Tuning a minibinder against an ABC transporter domain

The starting design is a 94-residue minibinder that lies across the strands of its target, an ABC transporter domain-containing protein. The complexes described here are models, and every binding outcome is a prediction drawn from them, with nothing measured.

Target sequence: MLQILERVGLAREHLYRYPHEFSGGQKQRIAIARALITHPKFIVLDEPTSSVDVSVRASLLDLFKELQKKMGLTYLFISHDLSMIEAISDRVAVMYLGKIVEIADPRELFDNPLHPYTQALFSAIPIPDPEIRRERIILGGEPPSPANPPSGCRFHPRCRYAREICSSQEPALTEVKPGHYVACHLY

Starting binder: QSPLERILRDPQALAELAEFAYKFTRAFREFFPGAPGLALPADFESPGDVVAEFLAAIRADGPLRELNAAFLEAAERGELGEVFSPRERRLLRQ

The two are predicted to dock like this:
């Protein structure tokens, strides 16, 4: 117990405090420490940085990297923090309405997004290099409800490339190039 | 190469694992809204049905089975809505 607490940057007294006495970063470290008591090899982290400010995120990400190295952990991060994903991921899977639509390593995915949803998602990322211009893609309409997802490709009602097959047949996750997979009828 | 590594290298198996993990963690957070995140163990024995292997790993680990018992029972009874497919619900009942 205490060795795990020290690895996650917590002191013994943190075990006996009420949850409301902890910062957002301390709450995440306590949750991780509880999970590590079972000595897992695979950990799913759901939005681990969404409730912490930017000054704490870097130290939390360093903790995740340290624990992975020292304990041989594999992580599945579920996150909307694209900066975090780019910084620490070995592979990225893009999900729309509960379906994976694209898989690639971070560099390939950010440089060459292939699924129309992924392209729209990344078009909102600021590019500080003035030599690089990227048209912002604005998605029309409101997102569909997860309870009643569209048939076929779930993105088709909002897709500017939608074809008739997109509404009737779910696209398979297909390798378009080595290590880059897309679930889209364009490929 | 471990069974987990085989799953992670198979894009379809990885997609199934990620899709199930997302449904599981979102349903778990609705059931336990105070939880800031969820750590799930996995020491998969086989690259077979990813969902079945994931649930088997949770059930095989006594502490994790106890931690998830109320959630798994609620999901089995259908109290978490229609998030899970009929096949996934059947696996949750096991």
């Amino acid at each position: 117990m205490l060795q795990i607490l020290e690895r996650v940057g917590l002191a013994r007294e943190h075990l006996y405090r009420y949850p409301h006495e902890f910062s957002g970063g301390q709450k995440q470290r306590i949750a991780i420490a509880r999970a590590l008591i079972t000595h897992p090899k695979f950990i799913v982290l759901d939005e681990p940085t969404s409730s912490v400010d930017v000054s704490v995120r870097a130290s939390l990400l360093d903790l995740f990297k340290e624990l992975q190295k020292k304990m041989g952990l594999t992580y599945l991060f579920i996150s909307h923090d694209l900066s975090m994903i780019e910084a620490i991921s070995d592979r990225v899977a893009v999900m729309y309405l509960g379906k994976i639509v694209e898989i690639a390593d971070p560099r390939e995915l950010f440089d060459n997004p292939l699924h129309p949803y992924t392209q729209a998602l990344f078009s909102a990322i600021p590019i500080p290099d003035p030599e690089i211009r990227r048209e912002r893609i604005i998605l029309g309409g409101e997102p569909p409800s997860p309870a009643n997802p569209p048939s076929g490709c779930r993105f088709h009602p909002r897709c500017r490339y939608a074809r008739e097959i997109c509404s009737s047949q779910e696209p398979a996750l297909t390798e378009v190039k080595p290590g880059h997979y897309v679930a889209c009828h364009l490929y | 190469q471990s069974p987990l590594e085989r799953i992670l290298r198979d894009p379809q198996a990885l997609a199934e694992l990620a899709e199930f993990a997302y449904k599981f963690t979102r349903a778990f957070r609705e059931f336990f809204p105070g939880a800031p995140g969820l750590a799930l163990p996995a020491d998969f024995e086989s690259p077979g049905d990813v969902v079945a292997e994931f649930l088997a790993a949770i059930r095989a680990d006594g502490p994790l089975r106890e931690l998830n018992a109320a959630f798994l029972e609620a999901a089995e009874r259908g109290e978490l809505g229609e998030v899970f497919s009929p096949r996934e619900r059947r696996l949750l009942r096991q």

The binder's second helix supplies much of the interface: Leu14, Ala15, Leu17, Ala18, Ala21 and Tyr22 cover the target's Ile103, Ile100, Phe42, Val44, Ile78 and Met95, while the binder's Arg29 forms a salt bridge with target Asp46. A short binder strand and the loop after it, residues 39 to 43, run alongside the target's Ala35, Pro40, Lys41, Phe42 and Val44. Each trial makes one swap in the binder and is compared with the incumbent, the best design so far.

1. Q: Ala18, in the binder's second helix, rests against target Ile100. What does Ala18Trp do? A: It is predicted to be deleterious, and the starting design stays. The tryptophan reaches the target's Leu76, Ala93, Ile100 and Ile103, but the binder shifts position. The large ring probably fits only by displacing the helix, so touching more of the target is no guarantee of a better fit.

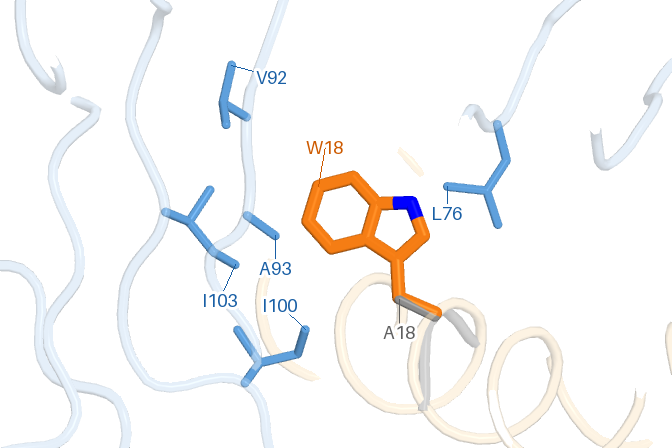
Ala18Trp beside target Leu76, Ala93, Ile100 and Ile103, with the old side chain in gray, the new one in orange and target residues in blue. The close-ups each come from a single predicted structure, whose polar contacts are dashed; the text goes by what most predictions agree on, which may be fewer bonds.

2. Q: Binder Asp43, in a loop, lies against target Lys41 and forms a salt bridge with it. How does Asp43Gln fare? A: This variant is predicted to bind more tightly and becomes the incumbent. The glutamine leaves Lys41 and hydrogen-bonds to the backbone of target Thr38 and His39. Its longer side chain can donate hydrogen bonds, which may be worth more here than a charge pair competing with water.

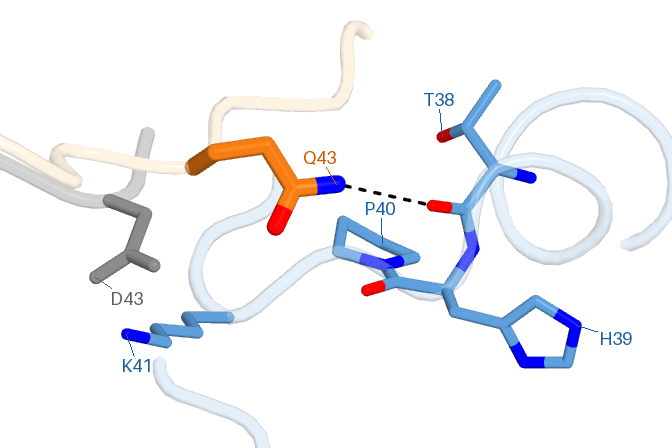
Asp43Gln with target Thr38, His39, Pro40 and Lys41.

3. Q: Leu8, in the binder's first helix, touches target Thr74, and its backbone hydrogen-bonds to target Arg91. What comes of Leu8Gln? A: The swap is predicted to be neutral and is not kept. The backbone bond survives, and binder Leu4 takes over the contact with Thr74, which may explain why the leucine is little missed.

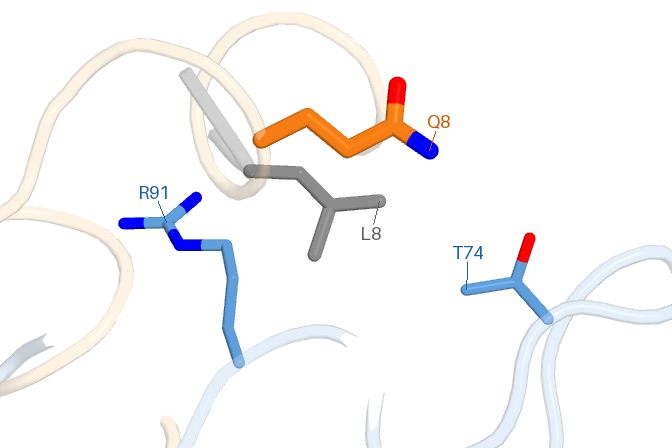
Leu8Gln near target Thr74 and Arg91.

4. Q: Glu19, in the binder's second helix, packs against target Lys99 and Ile100, with a salt bridge to the former and a hydrogen bond to the latter's backbone. What about Glu19Gln? A: It is predicted to be beneficial and joins Gln43 in the incumbent. The salt bridge goes, but the packing and hydrogen bond stay. Elsewhere, the binder's Phe31, Phe32 and Pro36 pick up target Ile4, Ala11 and Leu15, respectively. A neutral amide may be easier to tuck against the target's backbone than a charged group.

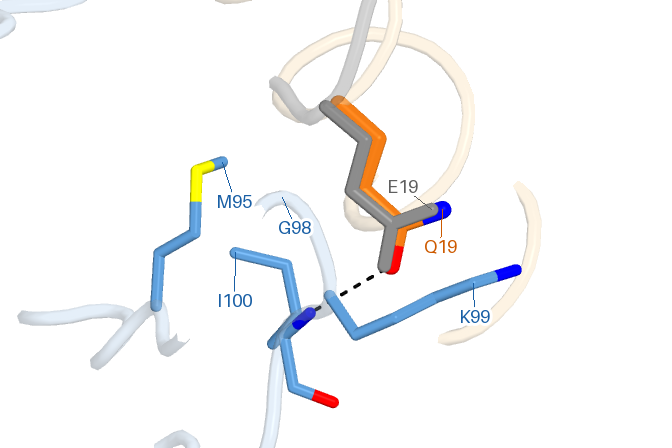
Glu19Gln with target Met95, Gly98, Lys99 and Ile100.

5. Q: Further along that helix, binder Arg26 forms a salt bridge with target Asp46. What is the effect of Arg26Leu? A: The variant is predicted to bind more weakly and is dropped. Leucine finds no lasting partner, binder Arg29 loses its hydrogen bond to the Asp46 backbone, and binder Phe31 and Phe32 let go of the target. A hydrophobic side chain is probably a poor neighbour for this acidic patch.

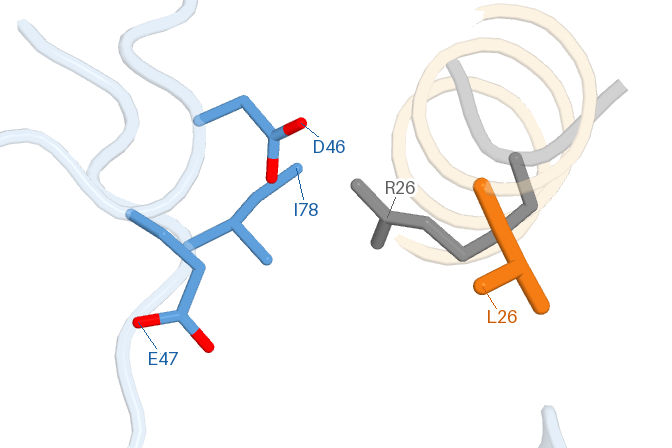
Arg26Leu near target Asp46, Glu47 and Ile78.

6. Q: Pro33, in a binder loop, leans on target Arg12. How does Pro33Thr compare? A: The prediction is deleterious, so proline stays. Threonine makes no consistent contact. Binder Ala70 gains target Ile4, but the flanking Phe32 and Pro36 lose their target contacts, and binder Arg29 loses its backbone bond to target Asp46. Proline's rigid ring may help hold the loop in shape.

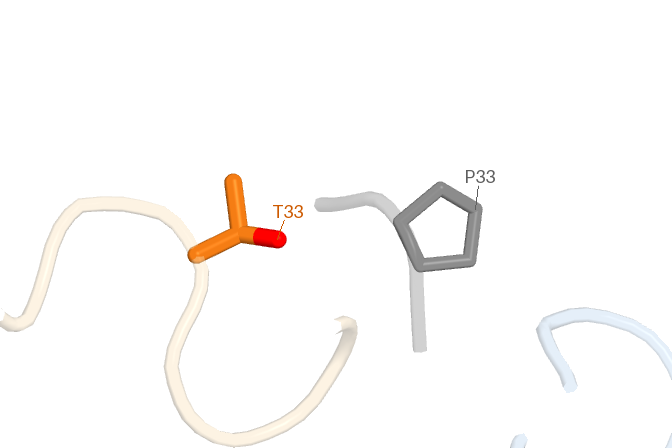
Pro33Thr, with the old binder laid onto the new pose and no target residue near enough to draw.

7. Q: Binder Gln19 lies against target Lys99 and Ile100 and hydrogen-bonds to the Ile100 backbone. What happens with Gln19Lys? A: It is predicted to bind far more weakly, and glutamine is retained. The lysine touches target Met95 and Ile100 but gives up Lys99 and the hydrogen bond, while the binder's Leu4, Leu8 and Ala18 also lose contacts. Repulsion from Lys99 is a plausible cause, as is the missing oxygen that both glutamate and glutamine can offer a backbone NH.

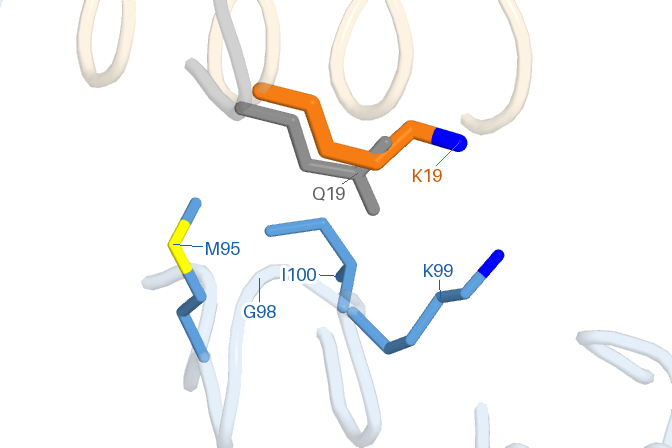
Gln19Lys with target Met95, Gly98, Lys99 and Ile100.

8. Q: Back at binder Ala18, which rests on target Ile100, what does Ala18Val do? A: It is predicted to be deleterious and is set aside. Valine adds a contact with target Leu76, but the binder's Leu8, Phe31 and Phe32 lose theirs. Taken with the tryptophan result, this suggests there is little spare room under the helix. Valine's branching also suits a helix less well than alanine does.

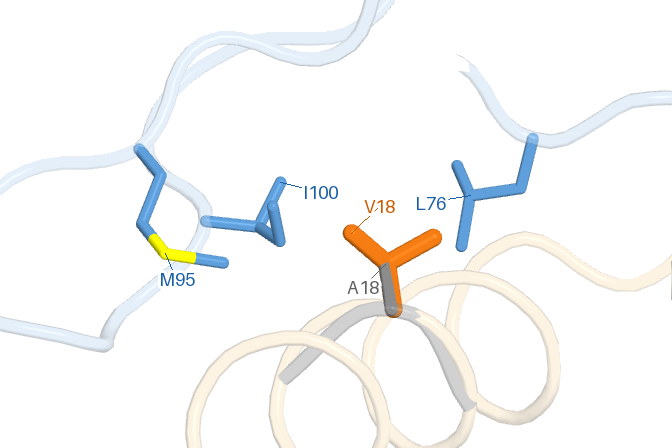
Ala18Val among target Leu76, Met95 and Ile100.

9. Q: Binder Ala42, just past the short strand, packs against target Phe42 and makes backbone hydrogen bonds with it and with target Lys41. How does Ala42Val turn out? A: Tighter binding is predicted, and the swap is carried forward. Valine keeps the packing and backbone bond with Phe42, though not the bond to Lys41. Binder Arg26 loses its salt bridge to target Asp46, Arg29 its bond to that residue's backbone, and Phe31 its touch on target Ile4. These contacts do not explain the gain, but valine may cover the aromatic ring better and favor an extended backbone.

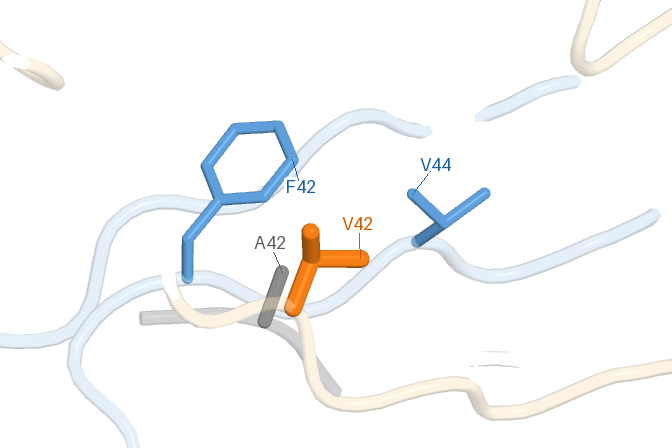
Ala42Val beside target Phe42 and Val44.

10. Q: Just before the strand, binder Leu38 pairs backbone to backbone with target Asp46. What follows from Leu38Val? A: The swap is predicted to be deleterious, leaving the incumbent unchanged. The backbone bond persists, and binder Arg26 even gains a salt bridge with target Glu47. Nothing in these contacts accounts for the setback.

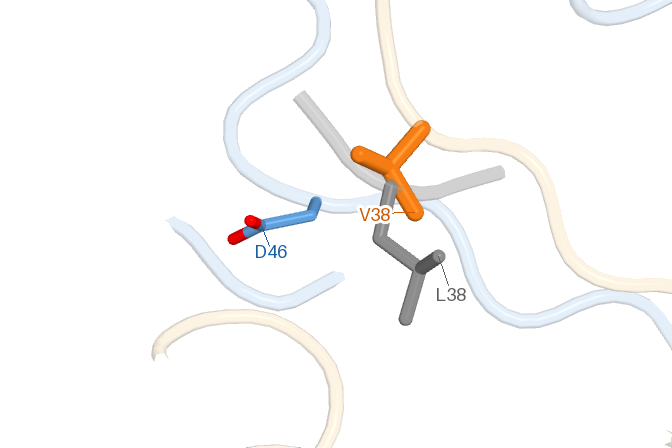
Leu38Val next to target Asp46.

11. Q: Leu55, in the binder's third helix, has no regular contact with the target. What does Leu55Ile change? A: It is predicted to be neutral, and leucine stays. Isoleucine does not engage the target either, and trading similar hydrophobic side chains here probably leaves the interface undisturbed.

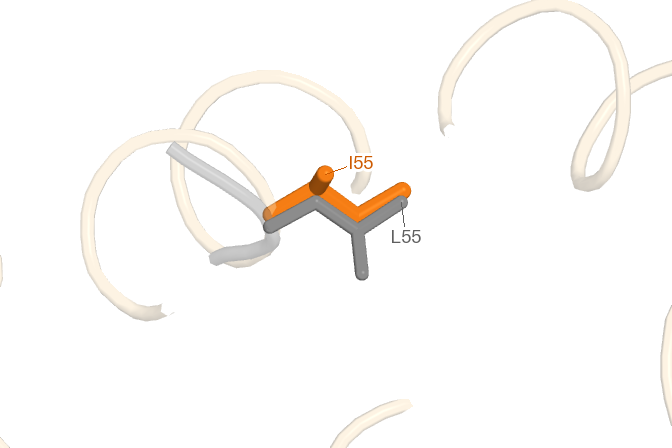
Leu55Ile, with no target residue near enough to draw.

12. Q: Leu64, in a binder loop, likewise has no regular target contact. How does Leu64Arg do? A: The variant is predicted to bind more tightly and takes over as the incumbent. Arginine makes no lasting contact either, so the interface offers no direct explanation. An effect on the loop's shape or the binder's overall charge is possible.

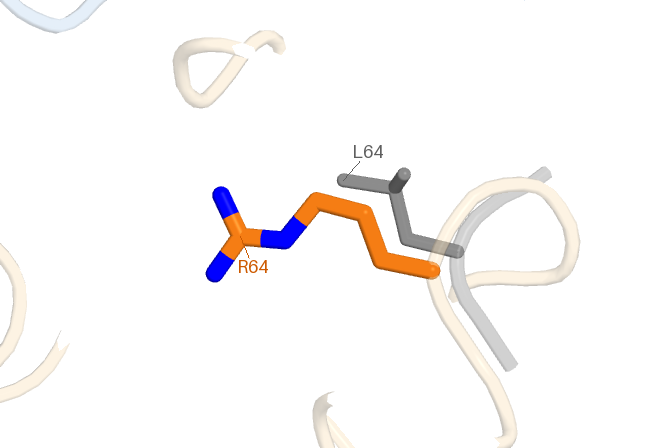
Leu64Arg, with no target residue within drawing range.

13. Q: Thr25, in the binder's second helix, sits against target Asp46. What is the result of Thr25His? A: Weaker binding is predicted, so threonine remains. Histidine keeps the packing and adds a hydrogen bond to Asp46, which binder Leu38 now touches too. The contacts alone do not show why it loses, though the ring may crowd the spot.

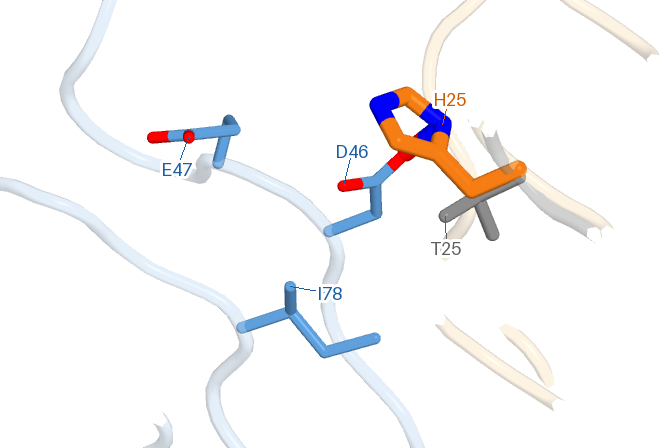
Thr25His near target Asp46, Glu47 and Ile78.

14. Q: Pro11, at the start of the binder's second helix, rests on target Tyr181. What about Pro11Glu? A: This one is predicted to be neutral and is not adopted. Glutamate keeps Tyr181 and forms a salt bridge with target Arg91, and the binder's Gln19, Lys23 and Thr25 gain contacts. However, binder Leu8 loses its bond to Arg91, Gln12 its bond to the backbone of target Leu173, and Ala15 its packing on target Ile100. The gains and losses seem to cancel.

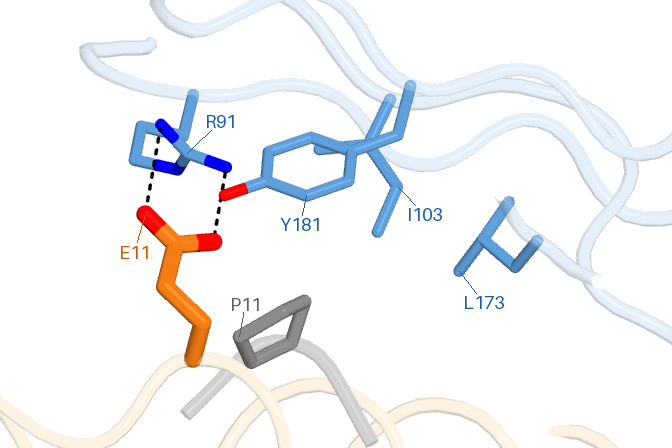
Pro11Glu with target Arg91, Ile103, Leu173 and Tyr181.

15. Q: Ala39, in the binder's strand, touches target Ala31. What does Ala39Ile bring? A: The predicted effect is neutral, and alanine stays. Isoleucine reaches target Ile32 and Leu45 as well as Ala31. There appears to be room for a larger hydrophobic side chain, but little reward for filling it.

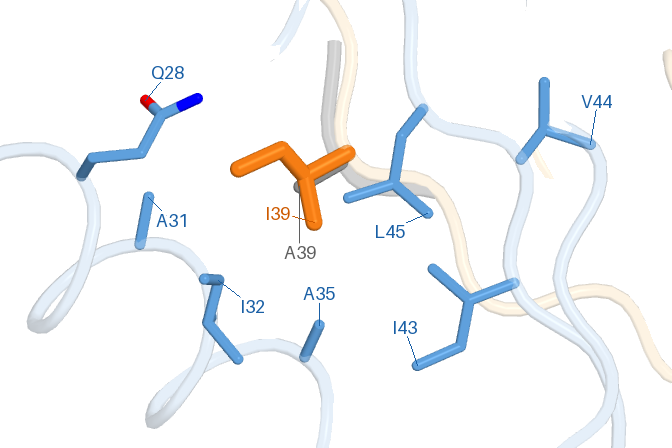
Ala39Ile among target Ala31, Ile32, Ala35 and Leu45.

The best design overall carries Glu19Gln, Ala42Val, Asp43Gln and Leu64Arg. It is predicted to bind far more tightly than the starting design, and its interface is modelled with confidence.

Final binder: QSPLERILRDPQALAELAQFAYKFTRAFREFFPGAPGLALPVQFESPGDVVAEFLAAIRADGPRRELNAAFLEAAERGELGEVFSPRERRLLRQ

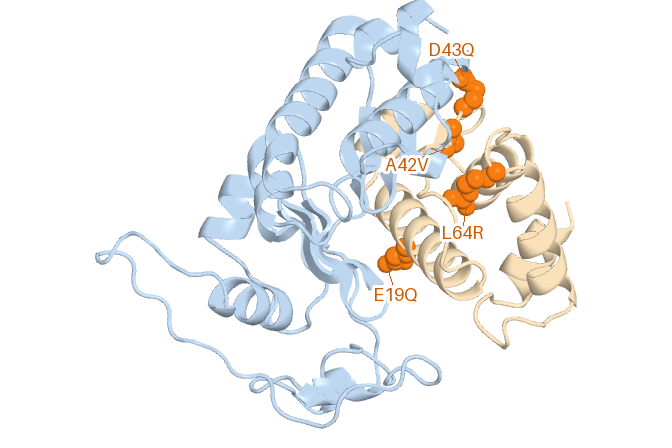
The final complex, with the target in pale blue, the binder in pale orange and the side chains that differ from the start as orange spheres.

So what does this target want? The predictions favor a helix laid over its hydrophobic strands, with a short strand paired alongside. The binder's Leu4, Leu17, Val42 and Phe44 gather around target Phe42, while binder Ala15, Tyr22 and Phe54 cover target Ile100, Met95 and Val44, respectively. Backbone hydrogen bonds join binder residues 38, 40 and 42 to target Asp46, Val44 and Phe42, and binder Arg29 supplies a salt bridge to Asp46. Of these positions, only 38 and 42 have been varied, with leucine preferred at 38 and valine at 42.

Elsewhere on the binder, the predictions favor a small side chain at 18, neutral glutamines at 19 and 43, threonine at 25, proline at 33 and arginines at 26 and 64, although those arginines have no steady target partner in the final model. Positions 8, 11, 39 and 55 tolerate the swaps tried. The predictions argue against added bulk at 18 or 25, leucine at 26 and, most strongly, lysine at 19 beside the target's Lys99. They also caution against chasing contacts for their own sake: here a design can give up a salt bridge and improve, or gain one and go nowhere.